# Recognition of CcmA by a helical minibinder

CcmA is the ATP-binding subunit of an ABC-type complex involved in cytochrome c biogenesis. The site considered here combined a nonpolar patch, formed by a loop and a neighbouring helix and strand, with a rim rich in arginine and lysine.

Target sequence: MTGQTPLLEAKNLQCERDDRILFENLSFSVHSGDVVQIEGPNGAGKTTLLKLLCGLAPLRQGELFWRGERMSQARPQFLSSLLYLGHKTGVKALLTPLENLRAWCAQREDVNEERMMSALETVGLAGYEYSPCNSLSAGQQRRAALARLHVSSAPLWVLDEAFTAIDKKGVAQLETLLREKANGGGAVILTTHHSLHLSGEVRRIQLGAVS

Starting binder, 94 residues: SGASIFEELEDLFGGKISKKLKDKVKDVLRRLAKAKDKKEQEKLRKELEEILKEIEKEGGKKVSEKEIKETAEFYSYAAIYMPAEIEALLKDDD

Predicted structure:
Amino acid sequence: MTGQTPLLEAKNLQCERDDRILFENLSFSVHSGDVVQIEGPNGAGKTTLLKLLCGLAPLRQGELFWRGERMSQARPQFLSSLLYLGHKTGVKALLTPLENLRAWCAQREDVNEERMMSALETVGLAGYEYSPCNSLSAGQQRRAALARLHVSSAPLWVLDEAFTAIDKKGVAQLETLLREKANGGGAVILTTHHSLHLSGEVRRIQLGAVS
Amino acid sequence: SGASIFEELEDLFGGKISKKLKDKVKDVLRRLAKAKDKKEQEKLRKELEEILKEIEKEGGKKVSEKEIKETAEFYSYAAIYMPAEIEALLKDDD
Repeated sequence: MTGQTPLLEAKNLQCERDDRILFENLSFSVHSGDVVQIEGPNGAGKTTLLKLLCGLAPLRQGELFWRGERMSQARPQFLSSLLYLGHKTGVKALLTPLENLRAWCAQREDVNEERMMSALETVGLAGYEYSPCNSLSAGQQRRAALARLHVSSAPLWVLDEAFTAIDKKGVAQLETLLREKANGGGAVILTTHHSLHLSGEVRRIQLGAVS
Repeated sequence: SGASIFEELEDLFGGKISKKLKDKVKDVLRRLAKAKDKKEQEKLRKELEEILKEIEKEGGKKVSEKEIKETAEFYSYAAIYMPAEIEALLKDDD
């Protein structure tokens, strides 16, 4: 059964930076079950596009719809339905992984500490849950942020440079998790420099080259 | 190319934002991220609006009062609903 209302729809998006058009006339939809990869060279606007889609940068041209409603009216519902993990994780360096995850969950998830601890163990931080993040490696800090995926109920995940700073085993685990998210009725939008080895279809959206 | 909030604001206002004004924006957004009372949130949103007016005076582009208000509302909502994500966007990337 196809023809369901998309989770997210973008119509005629345009973005300009320093008097250069990064992309224009960009339209697409994201449906339940989708894994969507945004492709393009560095500087093509991939991060900017993800921020526009997530409501983290104002949209000046074009329209966004969340579950069929204009974003101007749906924004609170949309922001509560979204997990965004950017190039920088936003982890607080003086807080532990558990403290960071607890703070992230506080306004989003009804998740007890047992589940938070389990999420940290799953991403490879068993034994580090109470160590301040500034004492951890960059990869460990990345995994502290990736724990959010294991406690999130958000139907839409948007991941900028999804596989940065994780090893081959972590990449395979994350690929499996993303496919499971999509198969469970959610959707994933991502960027990456890695070749994806996900089962199932990956839709690709190519941003143009720099002029 | 860290795509910080300040890159967006510098594009909108047509000029570099001074460190002093950047610090004011960071402070207001971090306080918005912690605010639980709607009256406090509205007060902080108006404070952000005034900071954006200061930025406009130093920038090279005229920006309407409506657009300044809408920009303040936009980032205030983001700070309230996605505080960790906004915190990541407040850090300059060199």

All structures and outcomes described here were computed, and none was measured in an experiment.

In the starting complex, the binder's fourth and fifth helices and the loop between them covered the patch around target Leu56, Pro58 and Leu79. Its first helix lay beside target Arg17, Asp18 and Arg60. Each design was made from the best sequence so far, called the parent sequence, and compared with it. Substitutions were carried forward only when the prediction improved.

## The nonpolar patch and its edges

The substitution M82L left predicted binding essentially unchanged. Binder Met82, in the loop between the fourth and fifth helices, had rested against target Leu56, Leu79 and Leu82, and the new leucine met the same residues. Elsewhere, binder Asp11 lost its contact with target Arg17 and its hydrogen bond to the backbone of Asp18. The leucine cluster appeared to accept either of these similarly sized nonpolar side chains. The parent sequence was retained.

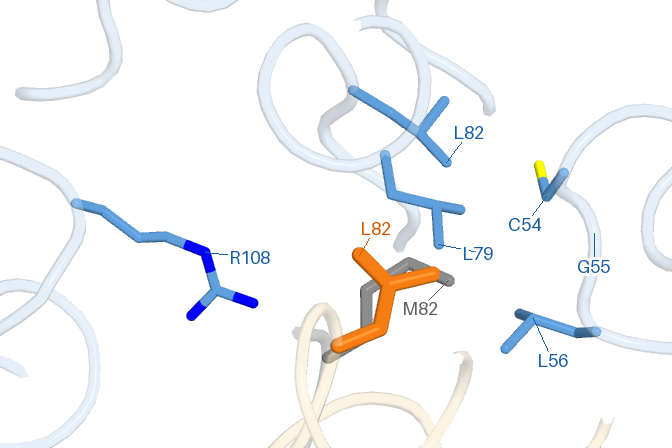
M82L beside target Leu56, Leu79 and Leu82, with the old side chain in gray, the new one in orange and target residues in blue. In every panel, a dashed line is a polar contact in that particular model; the text follows the consensus of the predictions, so the two can differ.

A design combining Y75M and A88Q was, by the model, about as likely to bind as the parent sequence. Binder Tyr75 in the fourth helix had leaned on target Pro58, whereas methionine found no stable partner. In the fifth helix, Gln88 kept alanine's contact with target Lys88 and also reached Gly90. Binder Phe74 meanwhile lost its hold on target Arg75, and binder Glu85 drew away from target Leu56. The gains and losses may have offset one another, or each may have mattered little. Neither substitution was kept.

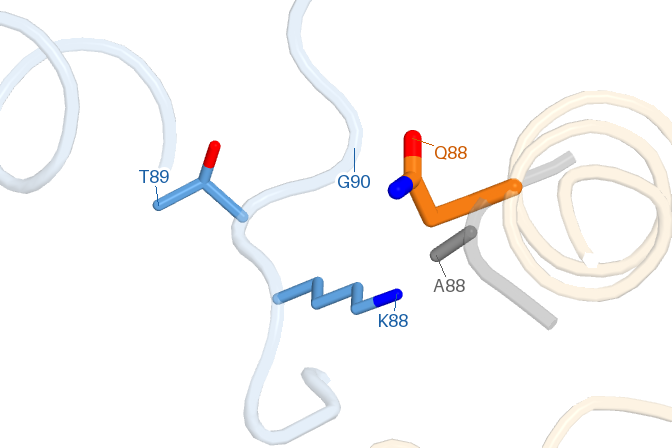
A88Q beside target Lys88, Thr89 and Gly90.

Together, F74Y and Y77R in the fourth helix were predicted to weaken binding greatly. Binder Phe74 had lain along the target loop from Gly55 to Pro58 and against Arg75, to which its backbone was hydrogen bonded. Tyrosine retained only Pro58 and Arg75, with a hydrogen bond to the latter. Binder Tyr77 had touched target Arg75 and Pro76, but arginine reached only the proline. Repulsion near target Arg75 and poorer coverage of the loop were both plausible causes, which this design could not separate.

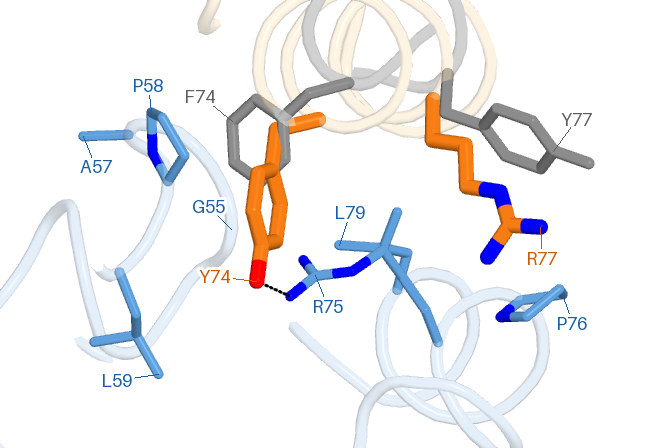
F74Y and Y77R with target Gly55, Ala57, Pro58, Arg75 and Pro76.

M82G made the binder less likely to bind, by the model. Without a side chain, binder position 82 gave up target Leu56, Leu79 and Leu82 and merely grazed Arg108. Binder Ile86 also lost contact with target Leu56, and a new salt bridge from binder Asp92 to target Lys51 did not make up the difference. Since leucine had been tolerated, the position seemed to need nonpolar bulk, although glycine's flexibility may also have loosened the loop.

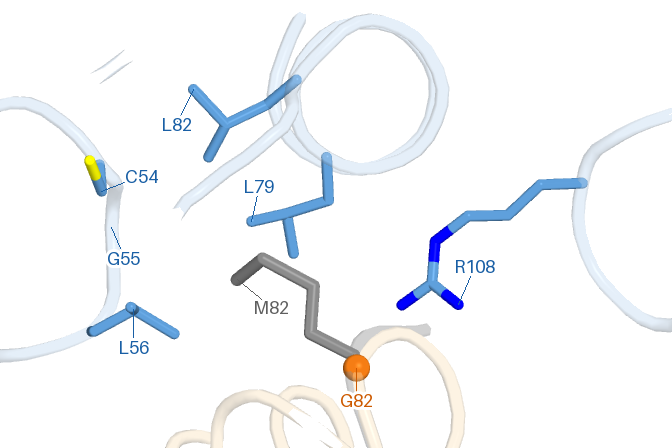
M82G with target Leu56, Leu79, Leu82 and Arg108.

## The charged rim

The pair E85R and D92A was predicted to weaken binding, and the binder adopted a different pose. Binder Glu85, in the fifth helix, had lain against target Leu56 and Tyr84 while forming a salt bridge with Arg108. In the new arrangement, arginine paired with target Glu99 and hydrogen bonded to the backbone of Leu94. In the binder's tail, Asp92 had made a backbone hydrogen bond to target Lys88, whereas alanine had no lasting contact. Reversing the charge opposite target Arg108 could explain the move, but the share of each substitution remained unknown.

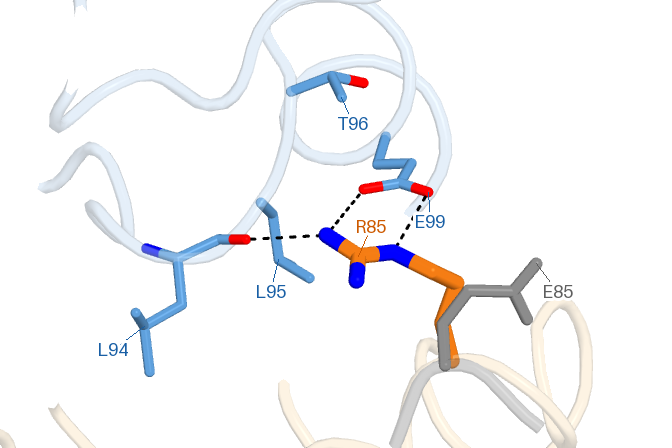
E85R near target Leu94 and Glu99, with the old binder superimposed on the new pose.

With E85H alone, the model judged binding far less likely. It could not place the binder with confidence, so no new contacts could be assigned. Histidine is mostly uncharged at neutral pH and could not be expected to reproduce glutamate's salt bridge to target Arg108. Its rigid ring may also have fitted poorly beside target Leu56 and Tyr84.

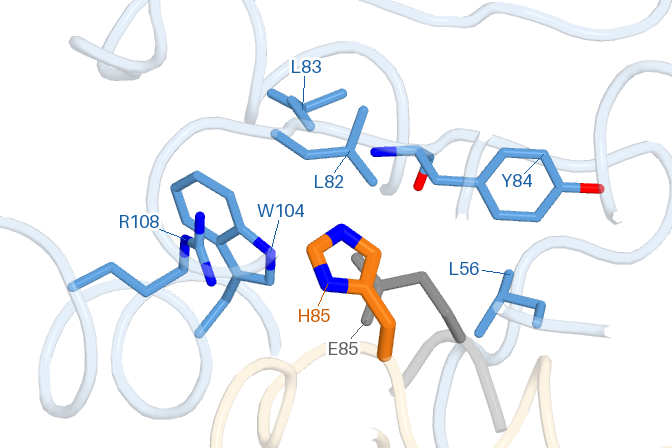
E85H with target Leu56, Tyr84, Trp104 and Arg108.

D11E and E73L together made no appreciable difference to predicted binding. In the first helix, binder Asp11 had touched target Arg17 and hydrogen bonded to the backbone of Asp18, despite their like charges. Glutamate kept the contact and the unfavorable neighbour but lost the hydrogen bond. In the fourth helix, binder Glu73 had only brushed target Arg75, and leucine made no consistent contact. Binder Glu85 also slipped off target Leu56. None of the lost interactions seemed decisive, and the parent sequence stood.

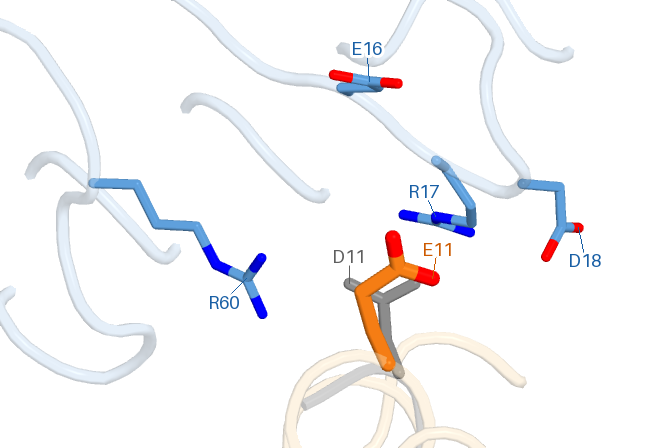
D11E beside target Glu16, Arg17, Asp18 and Arg60.

A design carrying A78L and E85N was predicted to weaken binding severely, and it yielded no reliable arrangement of the complex. Binder Ala78, in the fourth helix, had been just within reach of target Gly55, Leu56 and Arg75, so leucine may have crowded that space. Asparagine at binder position 85 removed the charge that had paired with target Arg108. The result agreed with the sensitivity of Glu85 seen earlier, but either substitution could have contributed.

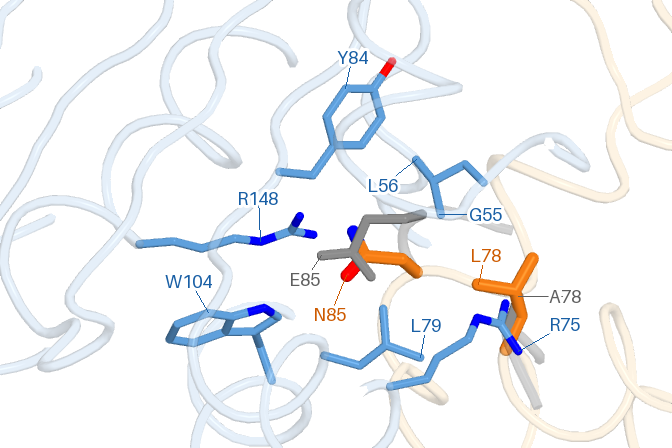
E85N and A78L with target Gly55, Leu56, Arg75, Tyr84 and Trp104.

Y77D was predicted to strengthen binding. The binder's tyrosine had rested on target Arg75 and Pro76, and aspartate exchanged these contacts for a salt bridge with Arg75. The gain came even though binder Asp11 disengaged from target Arg17 and Asp18. Charge complementarity probably served this position better than aromatic surface, a reading consistent with the poor result of the design containing Y77R. Y77D entered the parent sequence.

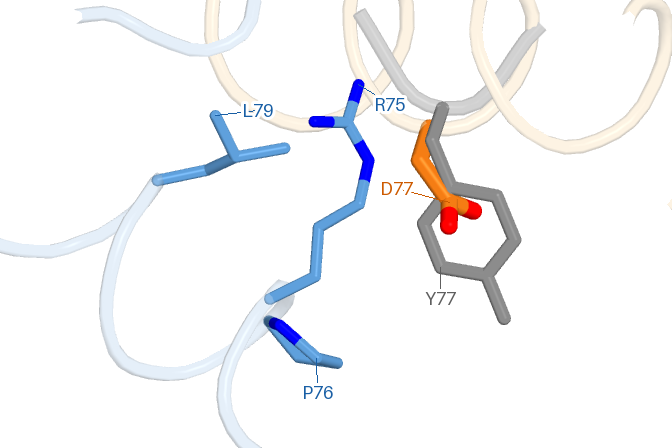
Y77D beside target Arg75, Pro76 and Leu79.

## The Gly55 to Pro58 loop and its surroundings

F74Y, now made alone, left the binder about as likely to bind, by the model. Like phenylalanine, tyrosine touched target Gly55, Ala57, Pro58 and Arg75, but it traded Leu56 for Leu59 and lost the backbone hydrogen bond to Arg75. Binder Glu8 gained a salt bridge to target Lys51, and binder Asp11 returned to target Asp18. The substitution was not kept. Its neutrality pointed toward Y77R as the main liability in the earlier pair, although the parent sequence had since changed.

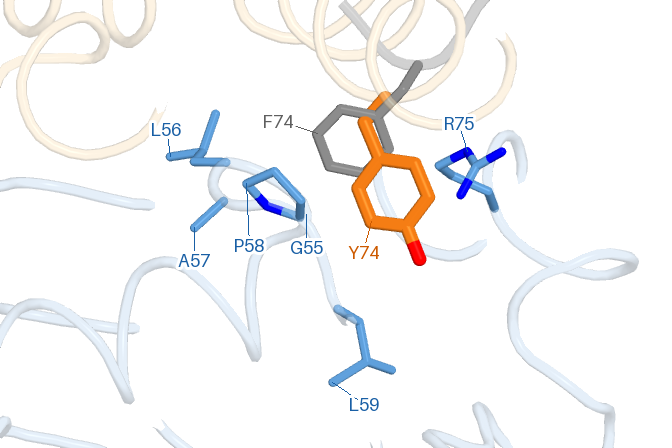
F74Y along target Gly55 to Leu59, with Arg75.

The model found binding less likely after E85V. In this parent sequence, binder Glu85 touched target Leu56 and Tyr84, accepted a hydrogen bond from Trp104 and formed a salt bridge with Arg108. Valine preserved the nonpolar contacts and lost the polar ones. This comparison gave the clearest indication that the carboxylate itself mattered and that covering the surface was not enough.

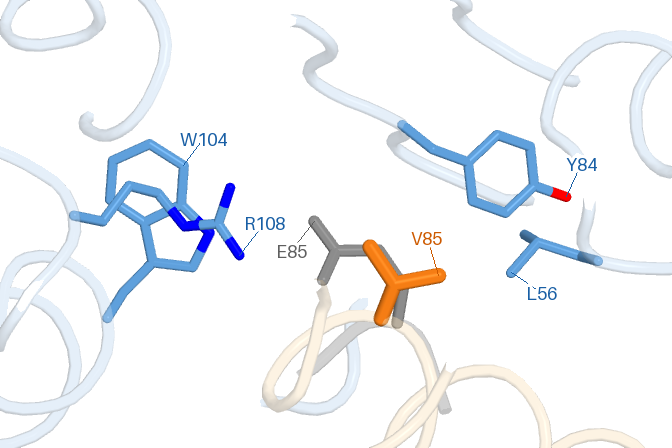
E85V among target Leu56, Tyr84, Trp104 and Arg108.

S4Q had no evident effect on predicted binding. Binder Ser4, in the loop preceding the first helix, had made only glancing contact with target Lys51, and glutamine did the same. A salt bridge appeared between binder Glu8 and target Arg60 without improving the outcome, perhaps because ion pairs exposed to water often contribute little. Serine was retained.

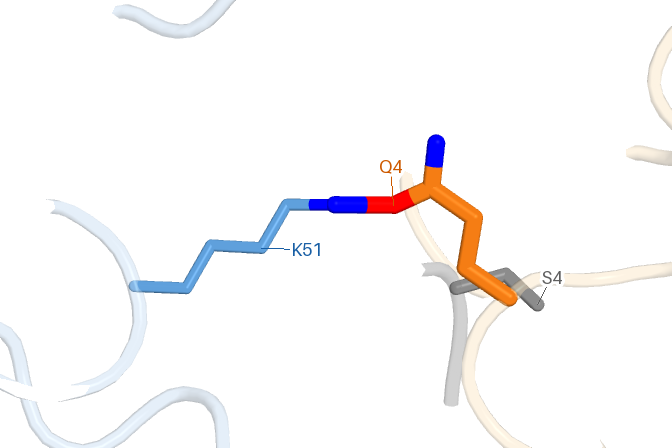
S4Q beside target Lys51.

F74V was predicted to strengthen binding greatly. Where binder Phe74 had spanned target Gly55 to Pro58 and engaged Arg75, valine touched only Ala57 and Pro58. Binder Asp11 regained target Arg17 and the backbone of Asp18, while binder Glu8, Glu85 and Leu89 lost contact with target Ala57, Leu56 and Lys51, respectively. These contacts did not explain so large a gain. Possibly the compact side chain let the helix settle against the loop more comfortably than either aromatic ring had allowed. F74V joined Y77D in the parent sequence.

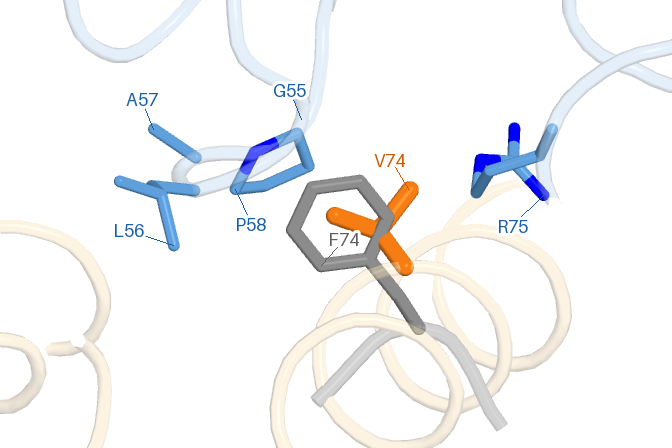
F74V along target Gly55 to Pro58, with Arg75.

## The basic flanks of the leucine cluster

L12D combined with M82L made binding more likely, by the model. In the first helix, binder Leu12 had lain against target Arg60, and aspartate turned that contact into a salt bridge. Binder Thr71 gained a hydrogen bond to the same arginine. Binder Met82 had touched target Leu56, Leu82 and Tyr84 in this parent sequence, whereas leucine met Leu56 and Leu79. The earlier neutrality of M82L suggested that the new charge pair was responsible, but neither substitution was tested alone in this background. Both were carried forward.

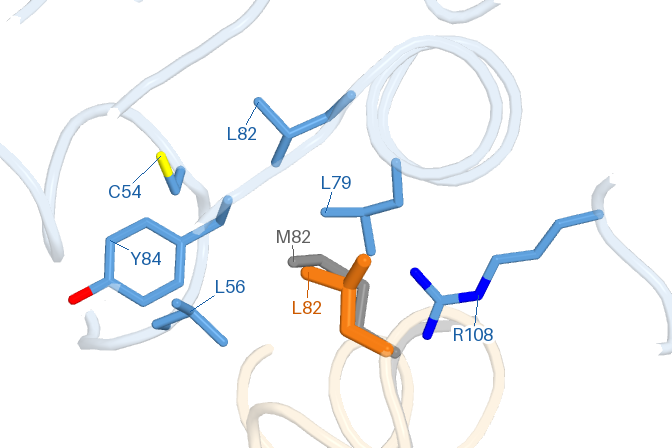
M82L among target Leu56, Leu79, Leu82 and Tyr84.

The adjacent substitutions A84E and E85D, in the fifth helix, left predicted binding about level. Binder Ala84 had scarcely reached target Gly90, Trp104 and Arg108, whereas glutamate lay against Trp104 and formed a salt bridge with Arg108. The shorter Asp85 touched target Leu56 and Tyr84 but lost the bonds that Glu85 had made to Trp104 and Arg108. The backbone of binder Tyr81 gained a hydrogen bond to target Arg108, and that of binder Lys91 lost one to target Lys88. The neighbouring carboxylate apparently took over the role of Glu85. The pair was not adopted.

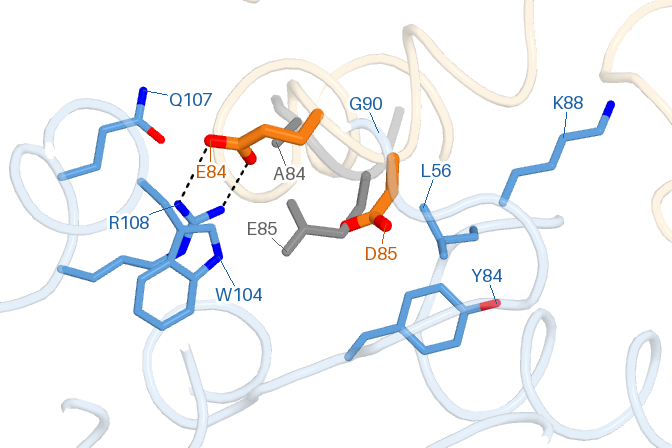
E85D and A84E with target Leu56, Tyr84, Trp104 and Arg108.

K91W was predicted neither to strengthen nor to weaken binding appreciably. Binder Lys91, in the tail, had hydrogen bonded to target Lys88 through its backbone, and tryptophan rested against that lysine instead. Exchanging one peripheral contact for another seemed to offer no advantage, and the parent sequence was kept.

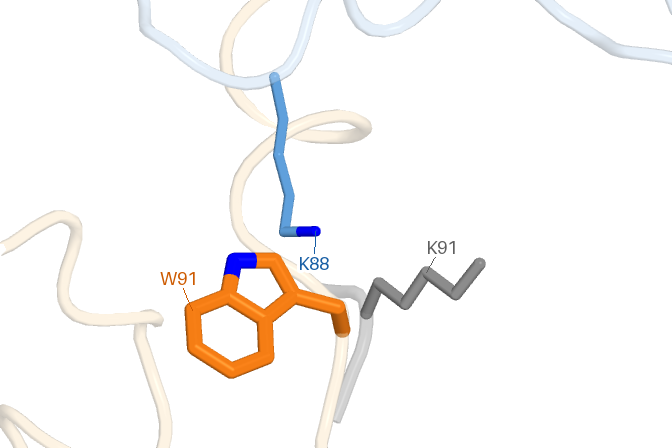
K91W beside target Lys88.

## The interface as a whole

The best design carried L12D, F74V, Y77D and M82L. Its interface was modelled with confidence, and it was predicted to be far more likely to bind than the starting binder.

Final sequence: SGASIFEELEDDFGGKISKKLKDKVKDVLRRLAKAKDKKEQEKLRKELEEILKEIEKEGGKKVSEKEIKETAEVYSDAAIYLPAEIEALLKDDD

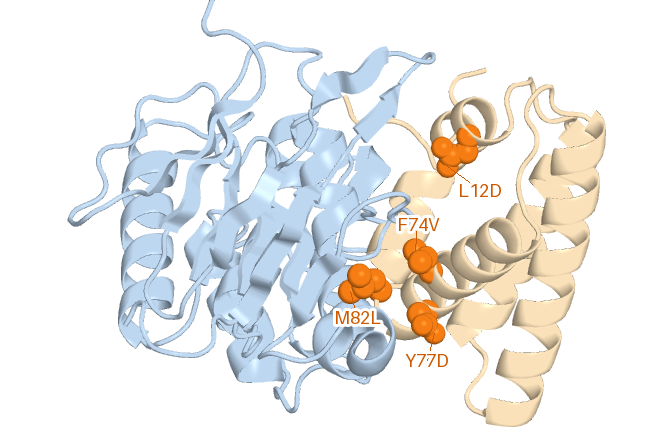
The final complex, with the target in pale blue, the binder in pale orange and the side chains that differ from the start as orange spheres.

The predictions favored a binder with an aliphatic centre and acidic side chains facing the target's arginines. At the centre, binder position 82 was served by leucine or methionine against the leucine cluster, with binder Tyr81, Ile86 and Leu89 covering adjacent surface. At binder position 74, valine against target Ala57 and Pro58 was much preferred to an aromatic ring.

Around that centre, the favored pairings were binder Asp77 with target Arg75, binder Glu85 with target Arg108 and Trp104, and, less certainly, binder Asp12 with target Arg60. Replacing Glu85 was tolerated only when it became aspartate and a glutamate at binder position 84 supplied the salt bridge. The predictions disfavored leaving target Arg108 without an acidic partner, removing the side chain at binder position 82 and, judging from paired substitutions, placing arginine at binder position 77 or 85.